# Minibinder design against a DUF2240 family protein

The target was a DUF2240 family protein from Candidatus Methanollivieraceae, possibly a single domain of it.

Target sequence: MDELKKIIAKVFLRKRRQITRSEFIFALSYDLRWFSKKEAEKIFEVSVRENLLEDKEGVLRTKFDFYRVDLPHDFKPEPDFDFKSKSKEEKSLDVILKRIMKEKKIDEKEAMAEINKTQEDFQGLISMEVSALLVARDMGVDIDDVLERYHKELVEKRLKSI

Starting binder sequence: SPKYYDDEKGTAVQPNKSKNYLFLLIRAADGKYGVFKIDWKKKRELQLIKENLTEEEADKLEEELRKQ

Folding the sequences together gives this model.
């Protein structure tokens, strides 16, 4: 999250406050040369999904004050910046959460409260996703397929961080 | 007591062959890994199996334990 805010802030500090999607992508790929065009397109998609950018009829605005971002003069994204993994983690938690809600007929607040309590019981040593898996297990909700997917996501992340 | 932190909270969460345990890999502040288990059918108790492992050692141990 913080690194993505720095990436966005770098673009907006170099450009006008109101820039287009194309200008955002070109700034990342051509001007700064931090990312390929396809990677820059993905960063745009993630930025909108994460409510950091607003695309209003082709004109972009940040949903945060980019002047307040702590942006070092020599800032450069980590070479292994992987926004795909963040997307998969959100989907995995969302899948577990929706399955708990549907099978136990409880609302999101109730399900999240159990998940947060579980994570606190382990003193923050386990992720929110693992906490959600444990809550689902305790409630008898079948999550074997999600377990396998989440495990693969974690292994992929560790291999890329080499 | 060990201070296990990891922003990623990279945990291998797989039931063993009999589906009795979840195995967890938790990274410590010094970059070493601990392999833990949680019993599915009993308590939410985090049981340390082995610590001070490299990532590769922890992955191999977890894989071996999962096949049991």
């Amino acid at each position: 999250m913080d690194e993505l805010k720095k990436i966005i802030a770098k673009v907006f500090l170099r450009k006008r406050r109101q820039i287009t999607r194309s200008e955002f992508i070109f700034a990342l790929s051509y001007d700064l040369r931090w990312f390929s065009k396809k990677e820059a397109e993905k960063i745009f998609e993630v930025s909108v999904r994460e409510n950091l950018l607003e695309d209003k009829e082709g004109v972009l605005r940040t949903k945060f004050d980019f002047y307040r971002v702590d942006l070092p003069h020599d800032f450069k994204p980590e070479p292994d910046f992987d926004f795909k993994s963040k997307s998969k983690e959100e989907k995995s938690l969302d899948v577990i959460l929706k399955r708990i809600m549907k099978e136990k007929k409880i609302d999101e607040k109730e399900a999240m409260a159990e998940i947060n309590k579980t994570q606190e019981d382990f003193q923050g040593l386990i992720s929110m996703e693992v906490s959600a898996l444990l809550v689902a297990r305790d409630m008898g909700v079948d999550i074997d397929d999600v377990l396998e997917r989440y495990h693969k996501e974690l292994v992929e992340k560790r291999l890329k961080s080499i | 007591s060990p201070k296990y932190y990891d922003d990623e909270k990279g945990t291998a969460v797989q039931p063993n062959k009999s589906k009795n345990y979840l195995f967890l890999l938790i990274r410590a502040a010094d970059g070493k890994y601990g392999v833990f288990k949680i019993d599915w059918k009993k308590k939410r108790e985090l049981q340390l199996i082995k610590e001070n492992l490299t990532e590769e050692e922890a992955d191999k141990l977890e894989e071996e334990l999962r096949k049991q």

All structures and effects on binding below came from prediction rather than measurement, and are at best reasonable guesses.

## The binder's strands and the Leu46 loop

The mutant Leu22Ile/Leu46Asn fell far behind the starting design in the prediction. Binder Leu22, on the second strand, had only grazed target Leu134 and Leu147, while Leu46 had packed from a loop against target Phe122 and Leu125. The mutant had no reliable pose. A polar asparagine plausibly suited that hydrophobic patch poorly, but neither change was tested alone.

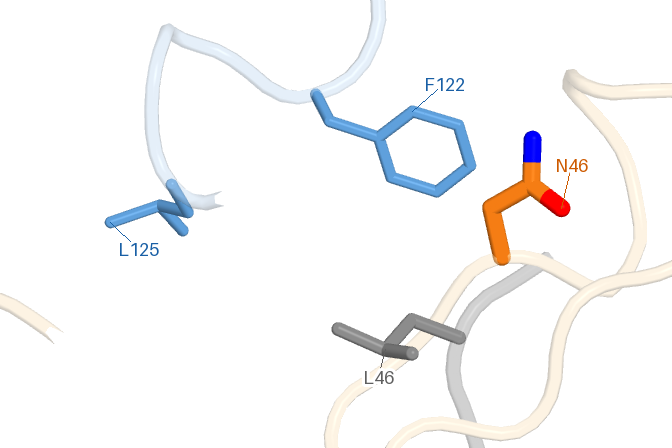
Leu46Asn beside target Phe122 and Leu125, with the old side chain in gray, the new one in orange and target residues in blue. Dashes in these pictures mark polar contacts in a single prediction; the text counts only contacts that most of the models share.

Asn16Val, on the first strand, underperformed in silico and also could not be placed with confidence. The asparagine had made no consistent contact with the target, so the contacts did not explain the result.

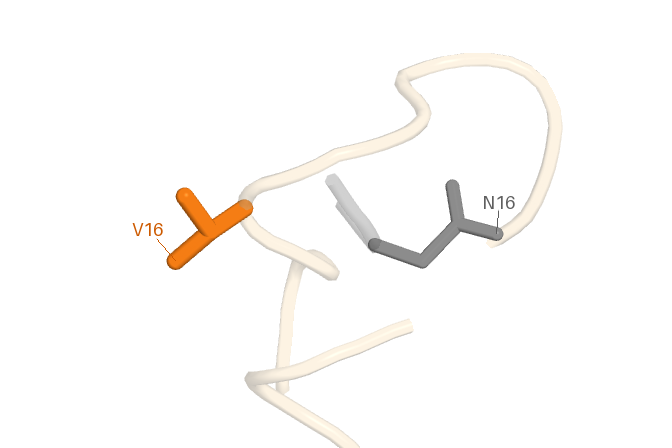
Asn16Val laid onto the earlier design's pose, with no target residue close enough to draw.

Gly10Pro/Pro15Met was predicted to bind far better and became the template for the next mutants. In the loop before the first strand, Gly10 had merely brushed target Arg158, whereas proline packed on target Ser127 and Val130. Met15 kept the old proline's contact with target Leu147. Between them, binder Thr11 reached target Arg158, Val13 met target Tyr150, and Gln14 hydrogen-bonded to target His151. Stiffening the loop while freeing the strand may have improved the fit, though the credit belonged to the pair.

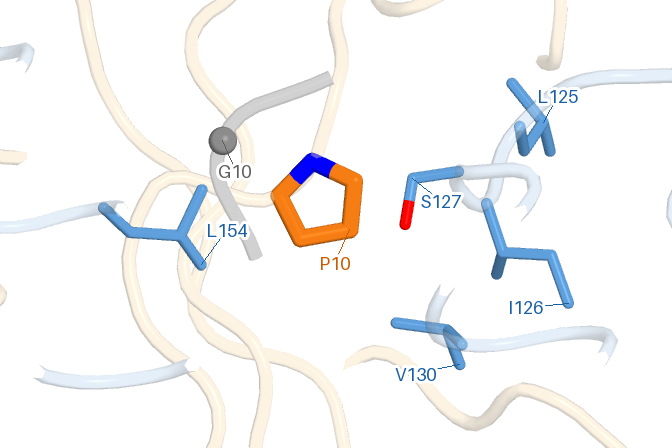
Gly10Pro with target Leu125, Ile126, Ser127, Val130 and Leu154.

## The first strand and its surroundings

Gln14Asp was expected to hurt badly. The glutamine had packed on and hydrogen-bonded to target His151, which the shorter, charged aspartate hardly reached. The pose moved, and the binder lost the packing of Pro10 on target Val130 and the salt bridge from Lys19 to target Asp144.

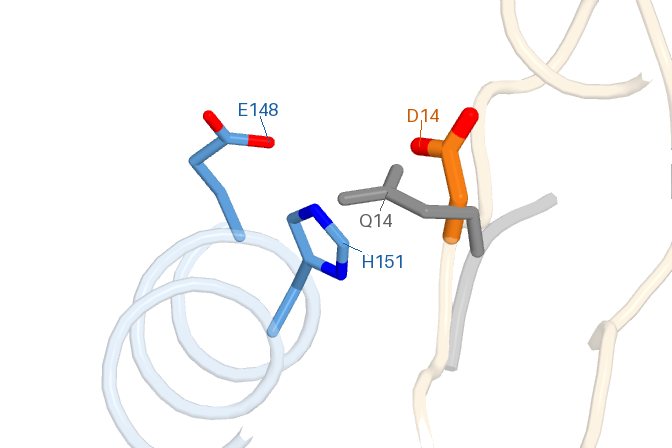
Gln14Asp with target Glu148 and His151.

Ser18Ala/Lys43Ser, which altered two loops, came out behind in the prediction. Neither residue at binder position 18 held a steady contact. Ser43 made a backbone hydrogen bond to target Arg137, which the lysine had only skimmed, but binder Lys19 lost its salt bridge to target Asp144. That trade may have been unfavorable.

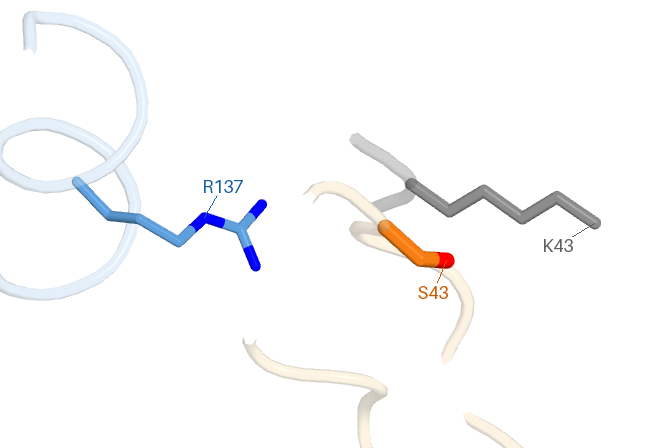
Lys43Ser beside target Arg137.

Asn16Val, now made on the Pro10/Met15 template, was predicted to bind worse. Neither side chain engaged the target consistently, so the effect was probably indirect. In a shifted pose, binder Met15 gained contacts with target Tyr150 and His151, while Pro10, Thr11 and Val13 lost their packing on target Val130, Arg158 and Tyr150, respectively.

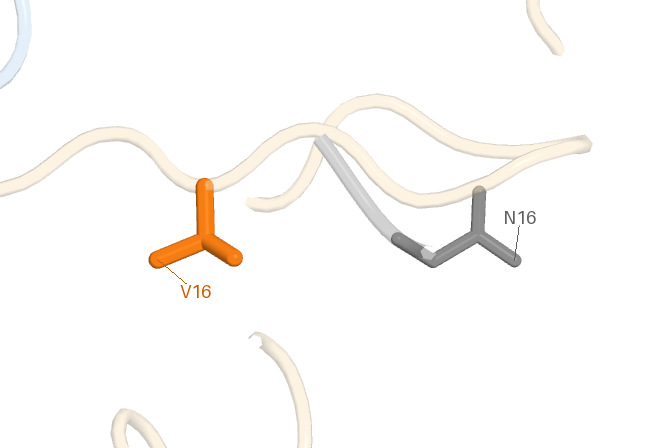
Asn16Val with the old binder laid onto the new pose and no target residue near enough to show.

Ala12Met outperformed the template in silico and replaced it. The alanine, on the first strand, had sat just within reach of target His151, Leu154 and Arg158. Methionine instead packed against target Ile126, Ser127, Val130 and Tyr150, suggesting that a long, flexible, nonpolar side chain filled this mostly hydrophobic site. The binder settled differently around it: Pro10 moved to target Leu125, Val13 to target Arg158, and Met15 picked up target Val130.

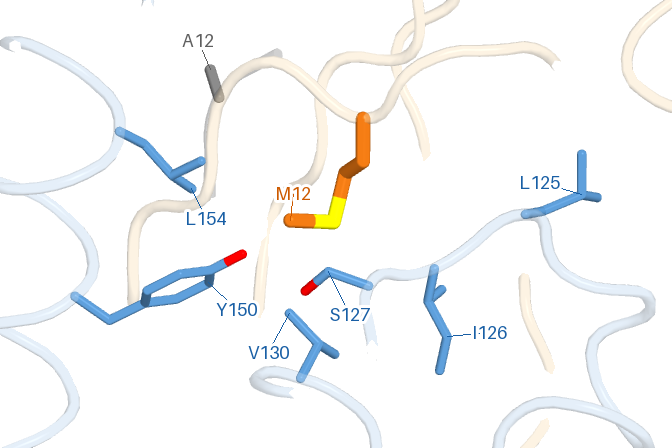
Ala12Met with target Leu125, Ile126, Ser127, Val130, Tyr150 and Leu154, the old binder laid onto the new pose.

Thr11Ile/Ser18Ala underperformed the Met12 template by a wide margin in silico. On the first strand, Ile11 packed on target Arg158 where threonine had no lasting contact, and binder position 18 again stayed clear. However, the pose shifted, pulling binder Met12 off target Ser127 and Val130 and Pro10 off target Leu125. The added contact apparently did not make up for those losses.

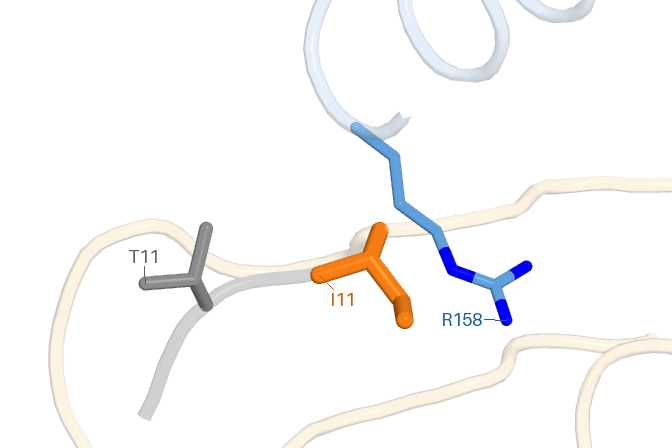
Thr11Ile beside target Arg158, with the old binder laid onto the new pose.

## The Trp40 loop and the binder's helix

For Trp40Asp/Leu46Tyr, predicted binding was far worse, and no dependable pose emerged. Binder Trp40 had lain against target Leu133, Leu134, Arg137, Ile143 and Leu147, with a backbone hydrogen bond to that arginine. A small, charged aspartate could hardly replace a ring covering so much nonpolar surface. Tyrosine may also have crowded Leu46's place against target Phe122 and Leu125.

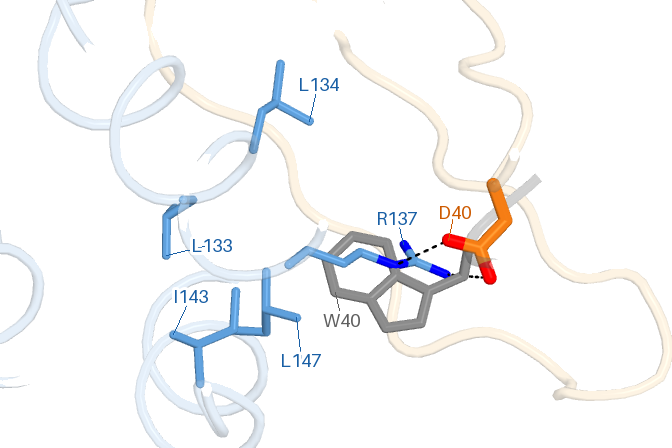
Trp40Asp with target Leu133, Leu134, Arg137, Ile143 and Leu147.

Leu25Val/Glu55Arg came out far behind in the prediction. Glu55, on the binder's helix, had packed on target Arg158 and formed a salt bridge with it, so arginine put like charges together. On the second strand, Val25 lost the leucine's faint contact with the same target residue. The binder shifted, and Pro10 and Met12 lost packing. Charge repulsion was the likelier cause, though it was not isolated.

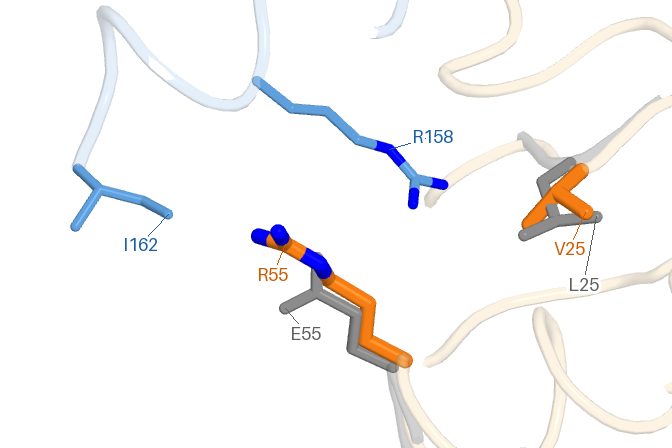
Glu55Arg and Leu25Val with target Arg158 and Ile162.

## Around target Leu125 and Phe122

Met12Gly/Ile26Gln was expected to hurt severely. Glycine gave up the methionine's packing and only brushed target His151 and Leu154. Ile26, on the binder's second strand, had rested on target Leu125, which glutamine scarcely met. Both changes removed hydrophobic contact, and in the altered pose binder Met15 also left target Val130.

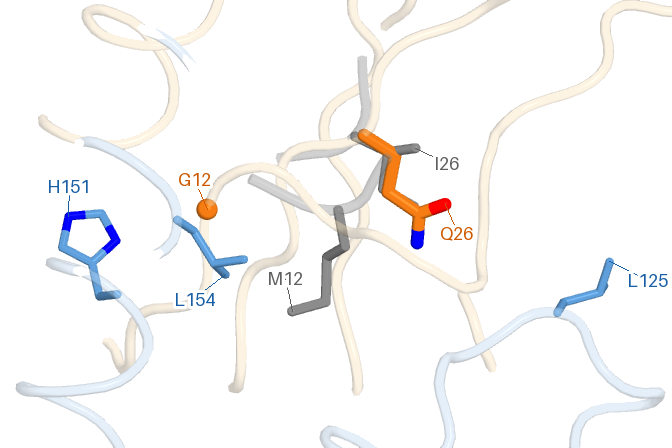
Met12Gly and Ile26Gln with target Leu125, His151 and Leu154, the old binder laid onto the new pose.

Tyr5Leu/Asn16Leu came out about level in the prediction, and the template was kept. Leu5, in the binder's opening loop, preserved the tyrosine's packing on target Leu125 and added target Gln123. In this template Asn16 had packed on and hydrogen-bonded to target His151, which leucine barely reached. Elsewhere, binder Glu62 gained a salt bridge to target Arg158, while Trp40 lost target Leu133 and Leu134. Gains and losses may have canceled.

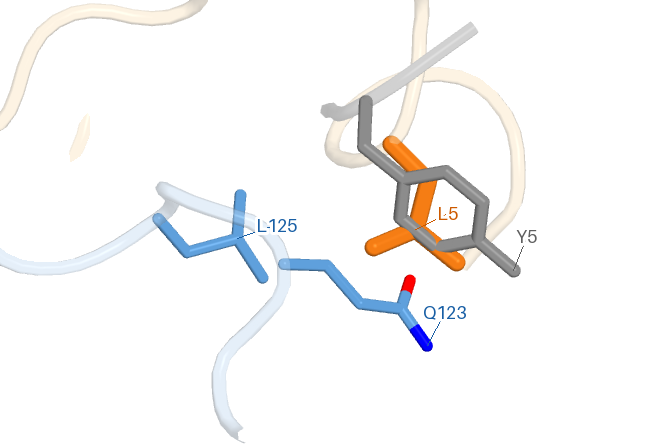
Tyr5Leu with target Gln123 and Leu125.

Ile26Ser/Arg44Ser was predicted to bind much worse. Ser26 lost the contact with target Leu125. Arg44, in a binder loop, had hydrogen-bonded to target Thr118, packed on Phe122 and formed a salt bridge with Asp138, despite lying near the target's positive Arg137. Ser44 packed on target Asp121 and Phe122 but made neither polar link. The pose shifted, and either change could have been responsible.

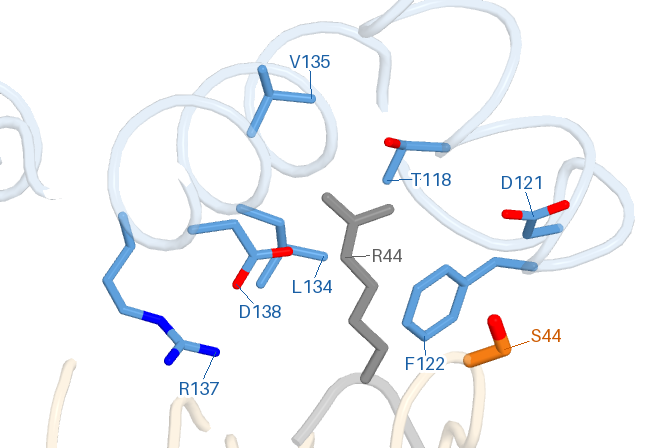
Arg44Ser with target Thr118, Asp121, Phe122, Leu134, Val135, Arg137 and Asp138.

Tyr5Phe/Trp40Tyr underperformed heavily in silico. Binder Phe5 still packed on target Leu125. Tyr40 kept target Leu134 and Arg137 but lost Leu133, Ile143, Leu147 and the backbone hydrogen bond. As the pose moved, binder Met12 left target Ser127, Val130 and Tyr150. The contacts pointed to the smaller ring at position 40, without proving it.

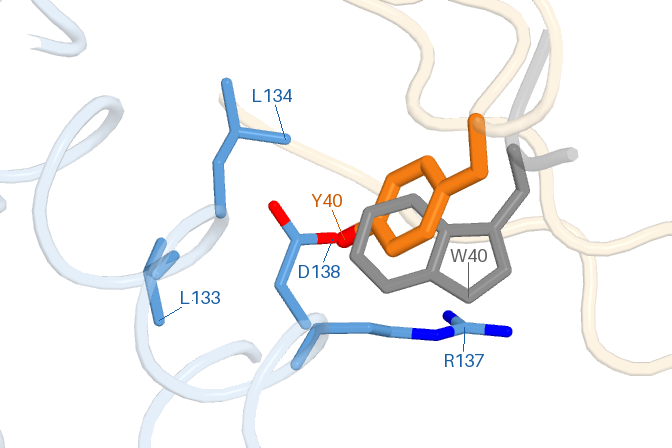
Trp40Tyr with target Leu133, Leu134, Arg137 and Asp138, the old binder laid onto the new pose.

## The loops and strands along the interface

Lys9Gly left the binder far behind in the prediction, although this loop lysine had no steady target contact in the template. Glycine just touched target Ser127. The binder shifted, with Pro10 leaving target Leu125 and Met12 leaving target Ser127 and Val130. Extra flexibility beside the proline may have loosened the loop that positioned the first strand.

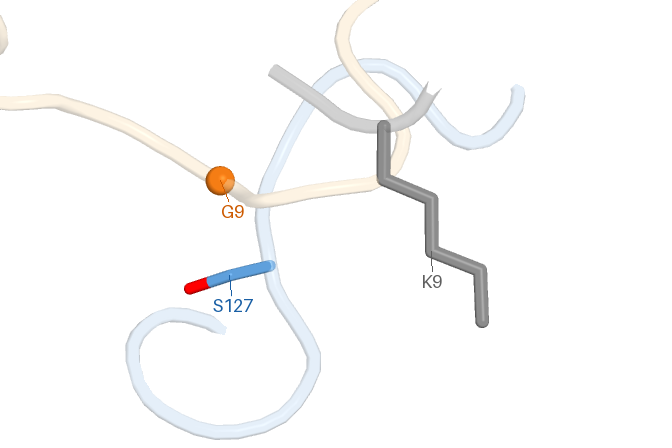
Lys9Gly beside target Ser127, with the old binder laid onto the new pose.

Ile26Gln on its own was predicted to bind far worse. The polar side chain again made only glancing contact with target Leu125, and Pro10 and Met12 lost packing in a shifted pose. This change was therefore enough for a large predicted loss, leaving the cost of Met12Gly in the earlier pair unknown.

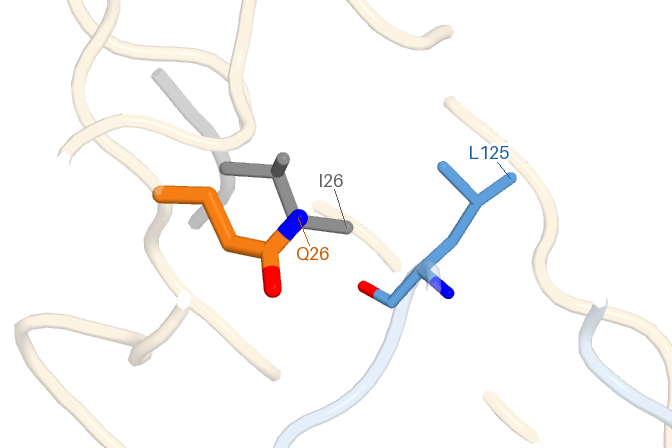
Ile26Gln beside target Leu125.

Asp39Glu/Glu45Gln was expected to hurt greatly. Binder position 39, on the third strand, kept its backbone hydrogen bond to target Arg137, and position 45, in the following loop, still only grazed target Phe122. The contacts offered no explanation.

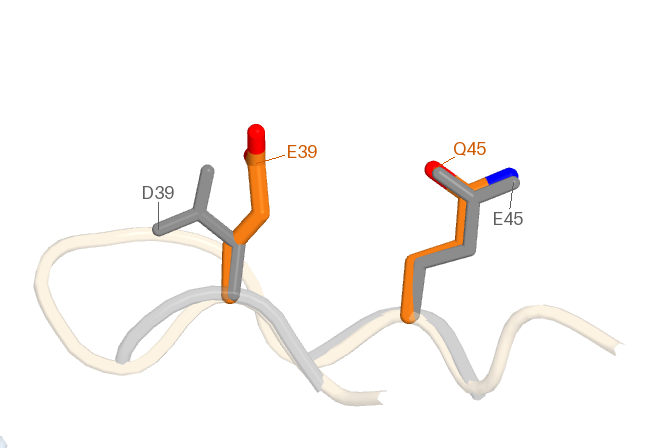
Asp39Glu and Glu45Gln, with no target residue close enough to draw.

With Asn16Asp, the binder underperformed sharply in silico. Aspartate lost the packing and hydrogen bond to target His151, the pose moved, and Pro10 and Met12 lost packing too. The leucine mutant had also given up that bond without a net predicted cost, so the new negative charge may have mattered more than the bond.

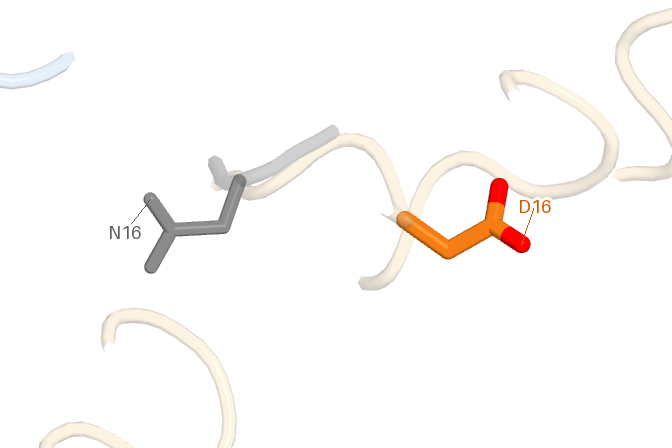
Asn16Asp with the old binder laid onto the new pose and no target residue within drawing range.

Ile26Tyr/Lys43Asn came out a long way behind in the prediction. Tyr26 hydrogen-bonded to the backbone of target Leu125 instead of packing on that residue, and Asn43 lost the backbone hydrogen bond that Lys43 made to target Arg137 in this template. The pose shifted, again at the expense of Pro10 and Met12. As with serine and glutamine at position 26, lost packing was a plausible cause, though Asn43 may have contributed.

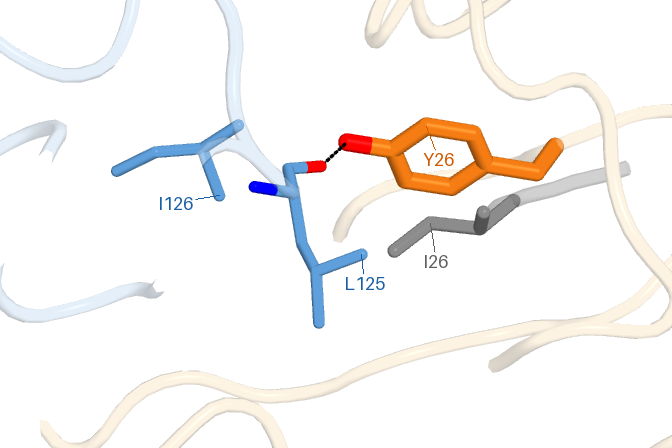
Ile26Tyr with target Leu125 and Ile126.

## The final interface

The best design was the template carrying Gly10Pro/Ala12Met/Pro15Met. It had a confidently modelled interface and was predicted to bind far better than the starting design.

Final binder sequence: SPKYYDDEKPTMVQMNKSKNYLFLLIRAADGKYGVFKIDWKKKRELQLIKENLTEEEADKLEEELRKQ

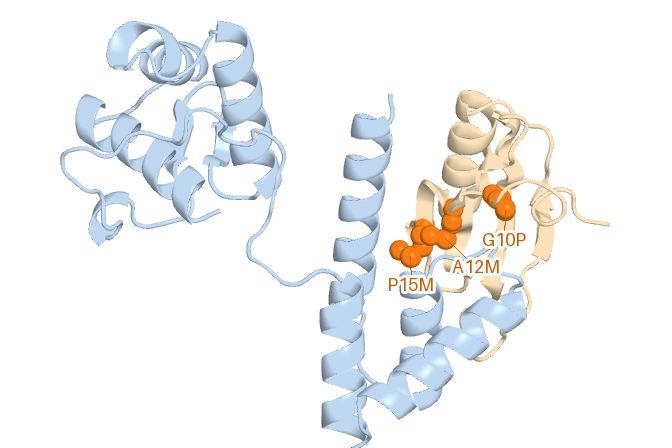
The final complex, with the target in pale blue, the binder in pale orange and the side chains that differ from the start as orange spheres.

The predictions favored a binder that covered the target's hydrophobic surface. On the first strand, that meant long nonpolar side chains: Met12 against target Ile126, Val130 and Tyr150, and Met15 against target Val130, Leu147, Tyr150 and His151. Binder Pro10, Ile26 and a hydrophobic residue at position 5 gathered on target Leu125, while Ile38 and Leu46 covered target Phe122. The large ring of binder Trp40 spanned target Leu133, Leu134, Ile143 and Leu147.

Around this core, the favored design matched charges, with binder Arg44 facing target Asp138 and binder Glu55 and Asp59 facing target Arg158. It kept neutral residues at binder positions 14 and 16.

The predictions argued against aspartate at those two positions, valine at 16, glycine at 9 and polar replacements for Ile26. Less directly, since the changes came in pairs, they disfavored a smaller residue at 40, replacing Arg44 or Leu46, and a positive charge at 55. New contacts generally did not pay when they came with a pose that drew binder Met12 away from target Ser127 and Val130.